# Swapping nanobody residues against an HMG box protein

The target is an HMG box domain-containing protein from Oxyuridae, the pinworm family, and the sequence may cover just one domain.

The site is mostly helical. Target Y23, F24, L27, S28 and R31 form one side, and I43, T44, S47, G51 and W54 the other, with loop residues Q18 to S21 and K42 at the edges. All structures and outcomes here are computed, so real binding could differ.

Target: MAPKAEGRKKKDPNAPKQPLSAYFLWLSENRERIKTEHPDAKITEISKIAGAEWGQITDKTRWEEMAKKEKERYQREMTAYEQSKQQ

Starting nanobody: EVQLVESGGGLVQPGGSLRLSCAASDYTFSERIMGWYRQAPGKGREFVAAIDPLGYTDYADSVKGRFTISRDNSKNTVYLQMNSLRAEDTAVYYCAAAPIFTGEWVYWGQGTQVTVSS

Computed backbone of the complex, before any changes:
Amino acid sequence: MAPKAEGRKKKDPNAPKQPLSAYFLWLSENRERIKTEHPDAKITEISKIAGAEWGQITDKTRWEEMAKKEKERYQREMTAYEQSKQQ
Amino acid sequence: EVQLVESGGGLVQPGGSLRLSCAASDYTFSERIMGWYRQAPGKGREFVAAIDPLGYTDYADSVKGRFTISRDNSKNTVYLQMNSLRAEDTAVYYCAAAPIFTGEWVYWGQGTQVTVSS
Repeated sequence: MAPKAEGRKKKDPNAPKQPLSAYFLWLSENRERIKTEHPDAKITEISKIAGAEWGQITDKTRWEEMAKKEKERYQREMTAYEQSKQQ
Repeated sequence: EVQLVESGGGLVQPGGSLRLSCAASDYTFSERIMGWYRQAPGKGREFVAAIDPLGYTDYADSVKGRFTISRDNSKNTVYLQMNSLRAEDTAVYYCAAAPIFTGEWVYWGQGTQVTVSS
């Protein structure tokens, strides 16, 4: 018998989308290439390859700036969302 | 830390359908690879399906076309829709999660029993 999920916050489907991290923004641009280079790789294998590639990048500024904009977007949308729920 | 709680298991007839759910207890769910494994009595744990944060999926050959994994990041929940169930699908089904970068299944649920029997 599974315990009740007391203490877990329920997610509203209308809540703003969570921001992607710099890594996942980079991965969204590079995953198809990595899959093409490793056609037999499963998701977990792709994750290891991609993680290693990401770790070798010396200048991550572009994706870090994109992730910052995503967090700022999310914060603005969450503020509006929380205010709309108080009505 | 991370807790995974499966639900939706039960007894079902061959050819039937069942939907499993796995609720995660943390706020970083959206960055994890989520997956389902199963273990039949006397056998090792077997990969069933996985889904990454970008929505890409993998399936074991034995379940392709019958099972569908999906995720709802707003509910911190991953699902396994199981159609056209067969006796050989009888197993304890485990939810699993892999942290970012390693691709290794570190977090495991307690399991939910699925029994396919007439």

Numbering is sequential along each chain, with no antibody scheme. Swaps are always in the binder, and each mutant is built from and compared with the incumbent, the best design so far.

## Y56F

Introducing Y56F is predicted to keep affinity about the same. In CDR2, Y56 lies against target R31 and hydrogen-bonds to target E32. Phenylalanine keeps the R31 contact but loses E32, and binder K75 leaves target K11. Those lost contacts seem to matter little. The starting design stays.

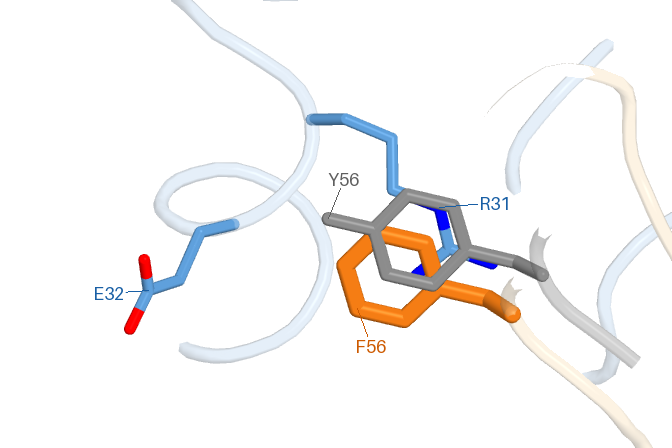
Y56F beside target R31 and E32, with the old side chain gray, the new one orange and target residues blue. Each close-up shows one of several predicted models, with close polar atoms joined by dashes; only those that persist from model to model count as bonds in the text.

## D52W and P53V

Here's my read on D52W with P53V: probably a large loss in affinity. These CDR2 residues supply a salt bridge to target R31 and a contact with target F24, respectively. The mutant cannot be placed reliably. Lost charge, added bulk or a loop missing its rigid proline could each be responsible. Neither swap is kept.

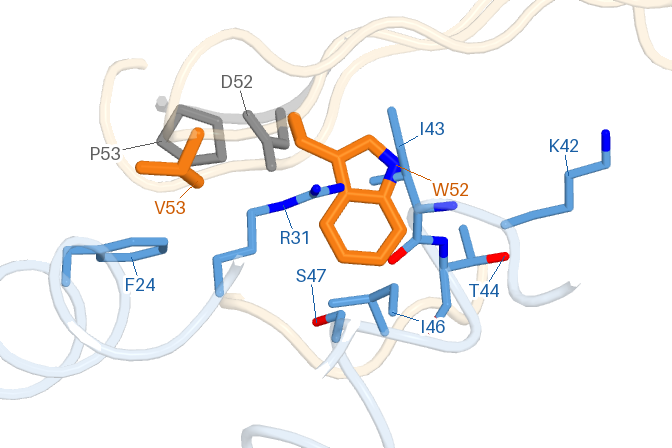
D52W and P53V laid onto the earlier pose, near target F24, R31 and I43.

## Y56D and D58G

Owing to Y56D and D58G, the complex is predicted to weaken. In CDR2, D56 trades target R31 and E32 for a salt bridge to target K35. Binder D58 had rested against target K42 and I43 and hydrogen-bonded to the I43 backbone, whereas glycine only grazes I43. The pose shifts, and binder I33 loses that residue too. The new bridge apparently cannot compensate, and the pair is dropped.

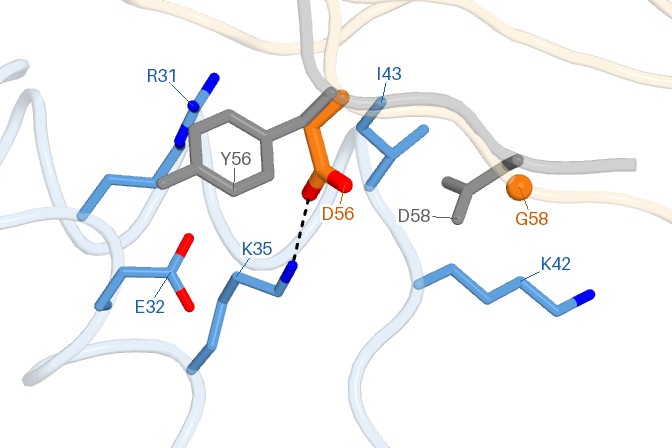
Y56D and D58G with target R31, E32, K35, K42 and I43.

## S30R and D52Y

Introducing S30R and D52Y lowers predicted affinity sharply. S30, in CDR1, has no steady partner, while D52 pairs with target R31. No reliable pose emerges. Both pairs that replace D52 have now fared badly, which makes it my suspect, though neither isolates it. The incumbent stands.

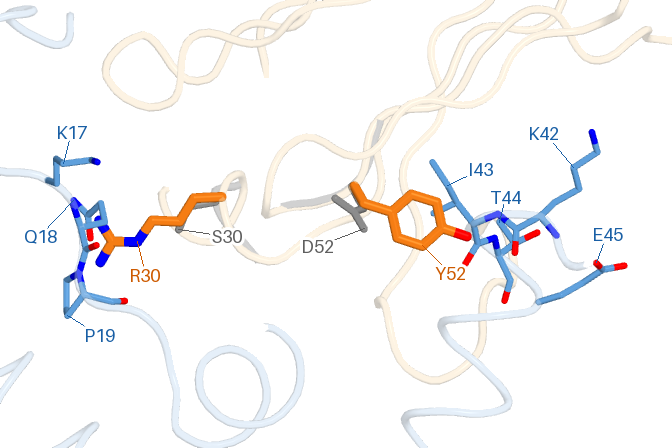
S30R and D52Y laid onto the earlier pose, near target K17 to P19 and K42 to E45.

## T57S and I100V

My read on T57S with I100V is probably no real difference in affinity. CDR2 position 57 gives up a faint contact with target I43. In CDR3, valine sits against target Y23 and F24 as isoleucine did, and its backbone gains a hydrogen bond to target S47. These small trims are tolerated but not carried forward.

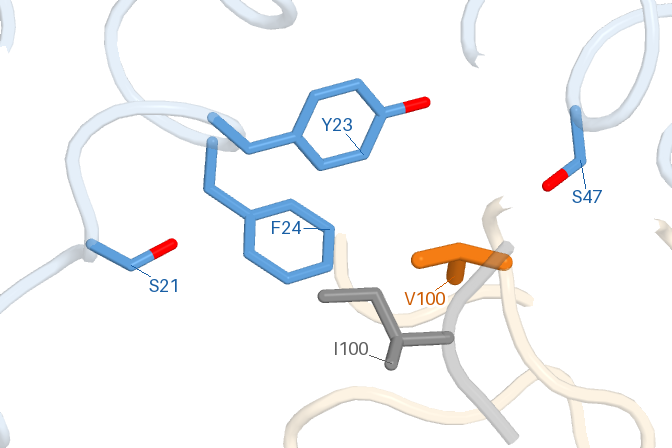
I100V with target S21, Y23, F24 and S47.

## F101Q

Owing to F101Q, the modelled complex strengthens. In CDR3, phenylalanine reaches target Y23, G51 and W54, while glutamine keeps only Y23. The pose shifts, and binder K75 leaves target K11. Losing contacts doesn't explain a gain, though a flexible side chain may let the binder settle differently. This becomes the incumbent.

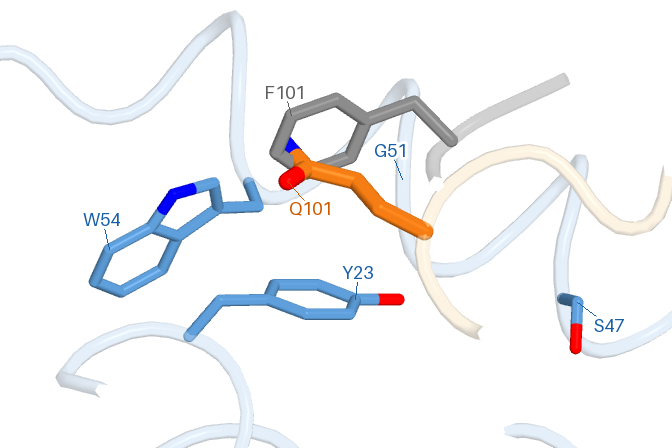
F101Q with target Y23, S47, G51 and W54.

## S30I and L54F

Introducing S30I and L54F is expected to raise affinity. In CDR1, I30 finds target L20, where serine had no steady partner. In CDR2, leucine touches target F24, S28 and R31 in the current pose, and phenylalanine adds target L27. Both swaps plausibly bury more hydrophobic surface, so the credit is shared. Both are kept.

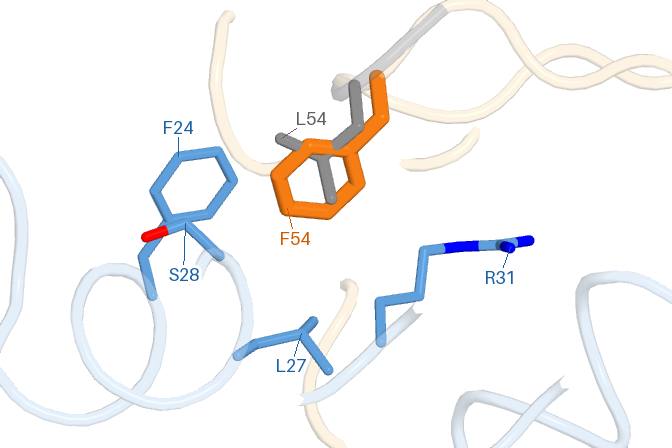
L54F with target F24, L27, S28 and R31.

## P99D and I100L

Here's my read on P99D with I100L: probably a gain in affinity. In CDR3, D99 brushes target S47, where proline had no lasting contact. L100 keeps isoleucine's contacts with target Y23 and L27 and its backbone hydrogen bond to S47. It adds contact with target F24 and a backbone hydrogen bond to Y23. The loop seems better seated, although binder I33 loses target T44. Both swaps join the incumbent.

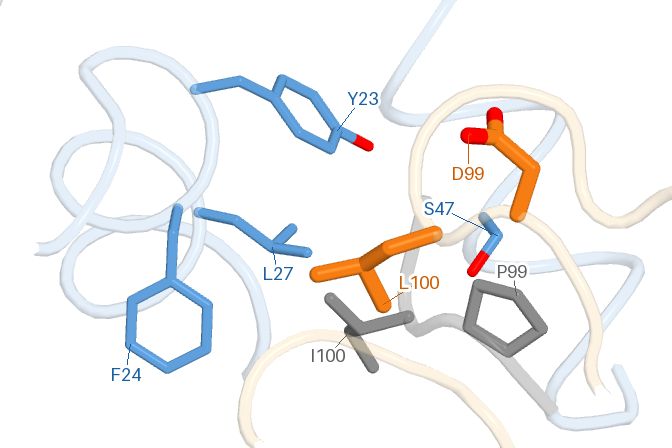
P99D and I100L with target Y23, F24, L27 and S47.

## F54N

Owing to F54N, the predicted complex weakens. The CDR2 ring spans target F24, L27, S28 and R31, but asparagine only skims R31. A small polar side chain presumably leaves this largely hydrophobic patch uncovered. F54 stays.

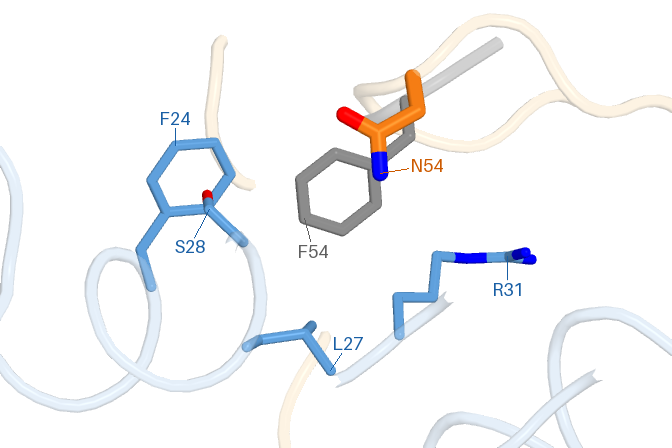
F54N with target F24, L27, S28 and R31.

## Y27A and F54K

Introducing Y27A and F54K cuts predicted affinity by a large margin. CDR1 alanine retains only a trace of tyrosine's contact with target Q18. K54 abandons the ring's patch and grazes target R31, a like charge. Binder L100 also loses target Y23, and binder Y56 loses target I43. I suspect the lysine most, but the swaps aren't separated. Both are discarded.

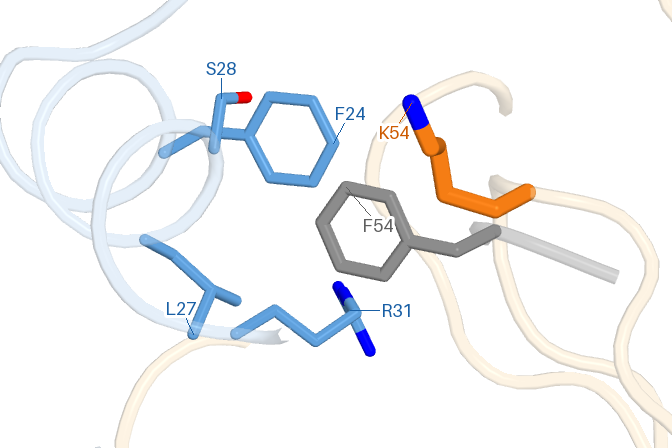
F54K with target F24, L27, S28 and R31.

## D99G and Q101F

My read on D99G with Q101F is a probable loss in affinity. Glycine drops the light contact with target S47, and F101 touches only target Y23, as glutamine did. Between them in CDR3, L100 loses its packing and hydrogen bond with Y23. Binder Y56 also leaves target I43, while binder A50 gains it and I33 regains target T44. Glycine may loosen the loop. The incumbent holds.

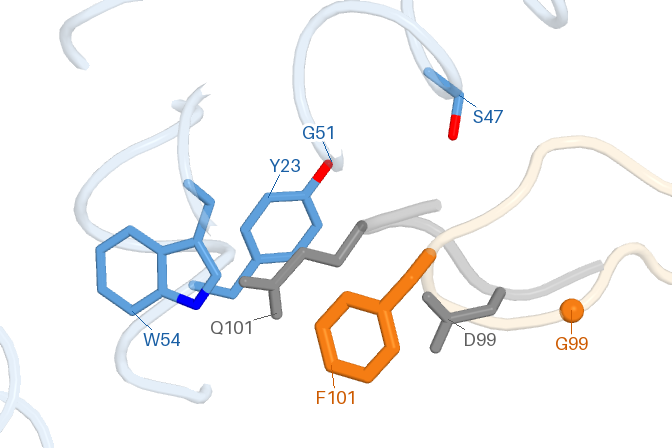
D99G and Q101F with target Y23, S47, G51 and W54.

## Q101F

With Q101F alone, the complex is expected to hold about as well as before. The ring keeps target Y23 and recovers target G51 and W54, to no clear benefit. This points to D99G, alone or in combination, as the previous mutant's problem. It also suggests that glutamine's earlier advantage depended on the surrounding residues. Q101 stays.

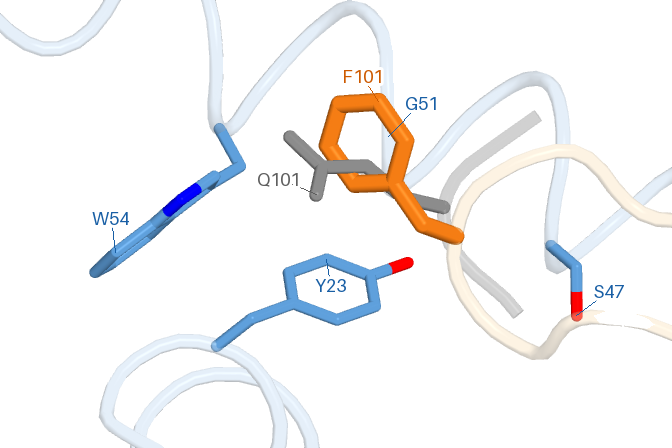
Q101F with target Y23, S47, G51 and W54.

## Y27R

Introducing Y27R leaves predicted affinity roughly unchanged. The CDR1 tyrosine leans on target Q18, and arginine makes only a glancing contact there. This edge of the site appears to contribute little. The swap isn't adopted.

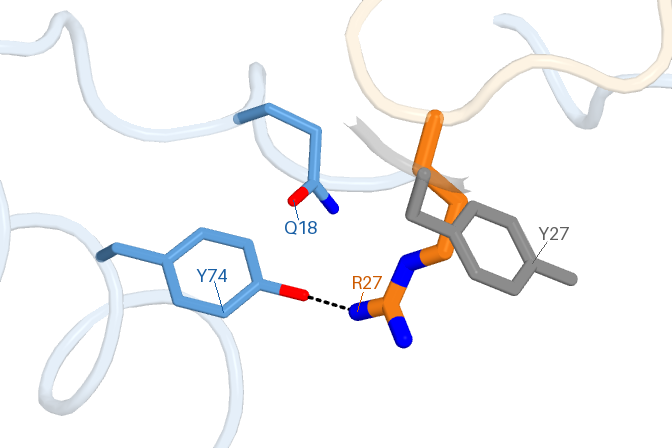
Y27R with target Q18 and Y74.

## F54V

Here's my read on F54V: probably a loss in affinity. Valine gives up target F24, L27 and S28 and only just reaches R31. Asparagine fared similarly, so hydrophobicity alone seems insufficient, and position 54 likely needs reach as well. The incumbent keeps its ring.

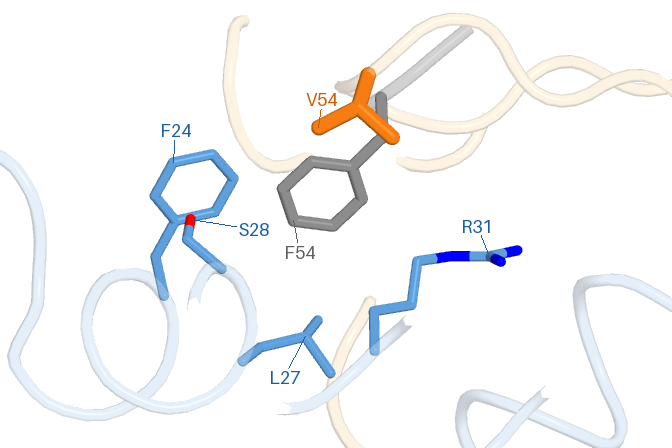
F54V with target F24, L27, S28 and R31.

## F54V and Q101F

Owing to F54V and Q101F together, the modelled complex weakens greatly. Here V54 keeps target F24, S28 and R31 and loses L27, while F101 reaches target Y23, G51 and W54. The contacts don't explain why this does worse than F54V alone. A swap that is neutral by itself can evidently be costly in company. Neither is kept.

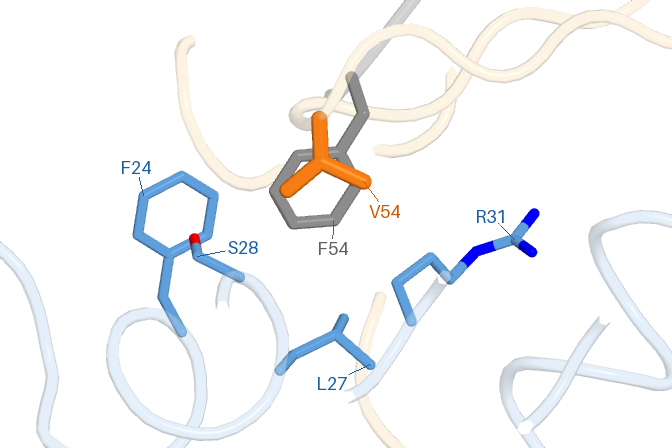
F54V in the double mutant, with target F24, L27, S28 and R31.

## E31Q and I51V

Introducing E31Q and I51V is predicted to preserve affinity. In CDR1, E31 touches target F24 and hydrogen-bonds to the side chain and backbone of target S21. Glutamine keeps F24, bonds to the backbones of target P19 and S21, and adds contact with target L20. CDR2 position 51 grazes target I43 either way. The charge at binder position 31 looks dispensable, and the incumbent remains.

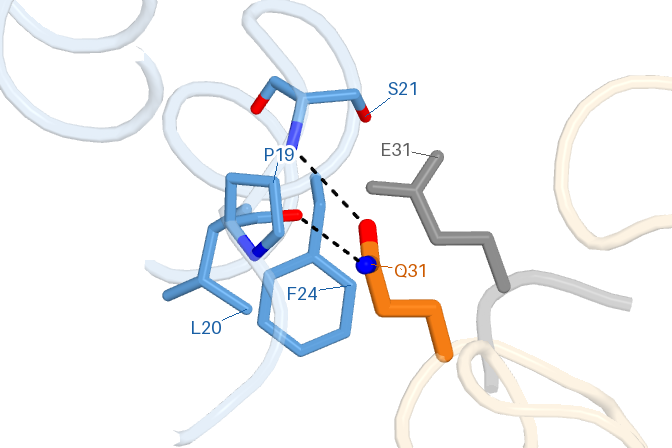
E31Q with target P19, L20, S21 and F24.

## D58K

My read on D58K is probably a large loss in affinity. The CDR2 aspartate nestles against target K42 and I43 and hydrogen-bonds to the I43 backbone. With lysine, no dependable pose is found. Its side chain cannot accept that hydrogen bond and would put a positive charge beside K42, which likely explains the drop. D58 stays.

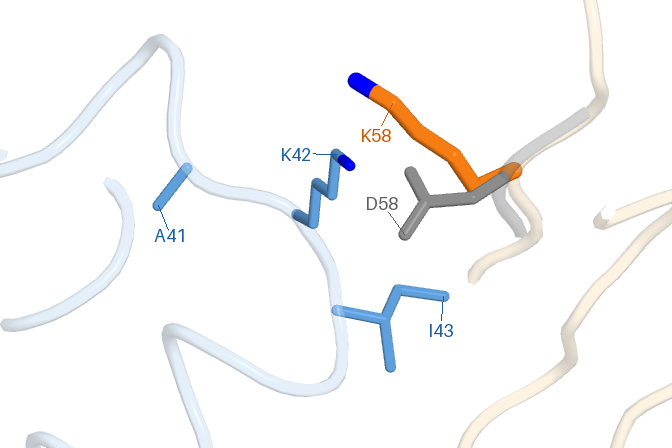
D58K with target A41, K42 and I43.

## D52V and Q101Y

Owing to D52V and Q101Y, the complex is expected to weaken severely. D52 bridges to target R31 and now also touches target I43, while Q101 rests on target Y23. The mutant has no trustworthy pose. Since phenylalanine alone is tolerated at 101, the lost aspartate is the likelier cause, though tyrosine isn't tested separately. The pair is dropped.

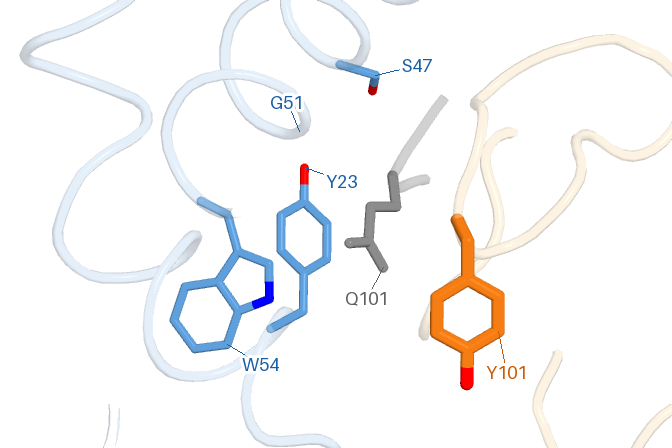
Q101Y laid onto the earlier pose, with target Y23, S47, G51 and W54.

## Y27P and Y56F

Introducing Y27P and Y56F makes little difference to predicted affinity. Proline only brushes target Q18, and F56 keeps target R31 while losing target I43. This agrees with the earlier tolerance of Y27R and Y56F. The incumbent is unchanged.

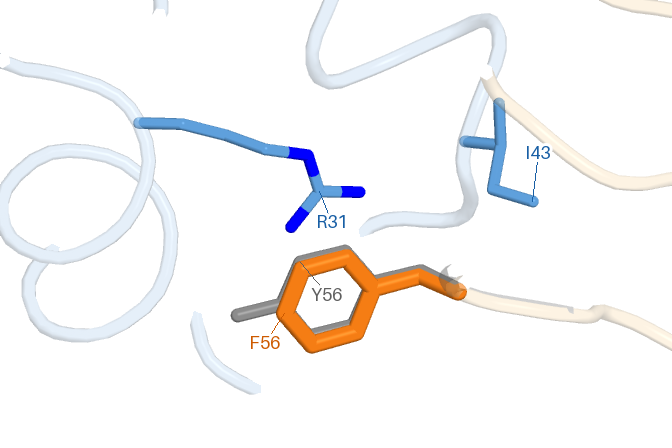
Y56F with target R31 and I43, the old binder laid onto the new pose.

## The best design and what the target wants

The best design carries S30I, L54F, P99D, I100L and F101Q. It is predicted to bind far better than the start, with a confidently modelled interface.

Final nanobody: EVQLVESGGGLVQPGGSLRLSCAASDYTFIERIMGWYRQAPGKGREFVAAIDPFGYTDYADSVKGRFTISRDNSKNTVYLQMNSLRAEDTAVYYCAAADLQTGEWVYWGQGTQVTVSS

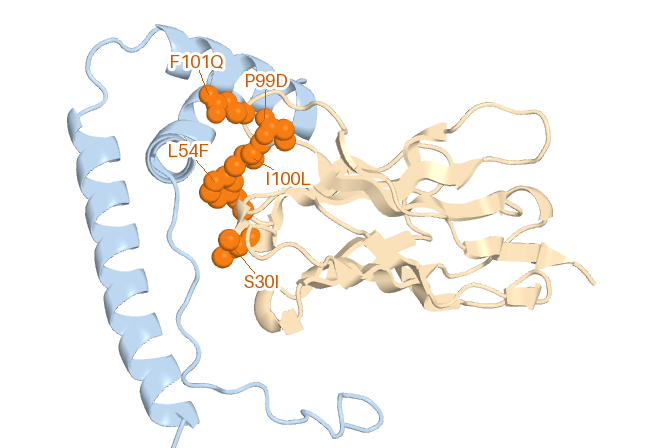
The final complex, with the target pale blue, the binder pale orange and the changed side chains as orange spheres.

The predictions favor a large hydrophobic residue at binder position 54, with phenylalanine covering target F24, L27, S28 and R31. They also favor aspartate at 52, paired with target R31, and at 58, beside target K42 and the I43 backbone. The evidence for D58 is more direct, because D52 is only ever replaced alongside another swap.

In CDR3, they favor D99 with L100, the leucine lying against target Y23, F24 and L27 while its backbone bonds to Y23 and S47. Glutamine is enough at 101, and reaching target W54 brings no evident reward. Binder positions 27 and 31 look more forgiving, as does 56 provided it stays aromatic. I30 arrives together with F54 and has no steady contact in the final model, so its own value is uncertain.

On these predictions, avoid small or polar residues at 54, lysine at 58 and replacing the aspartate at 52. Be wary of glycine at 58 or 99, and check swaps in combination even when one looks harmless alone.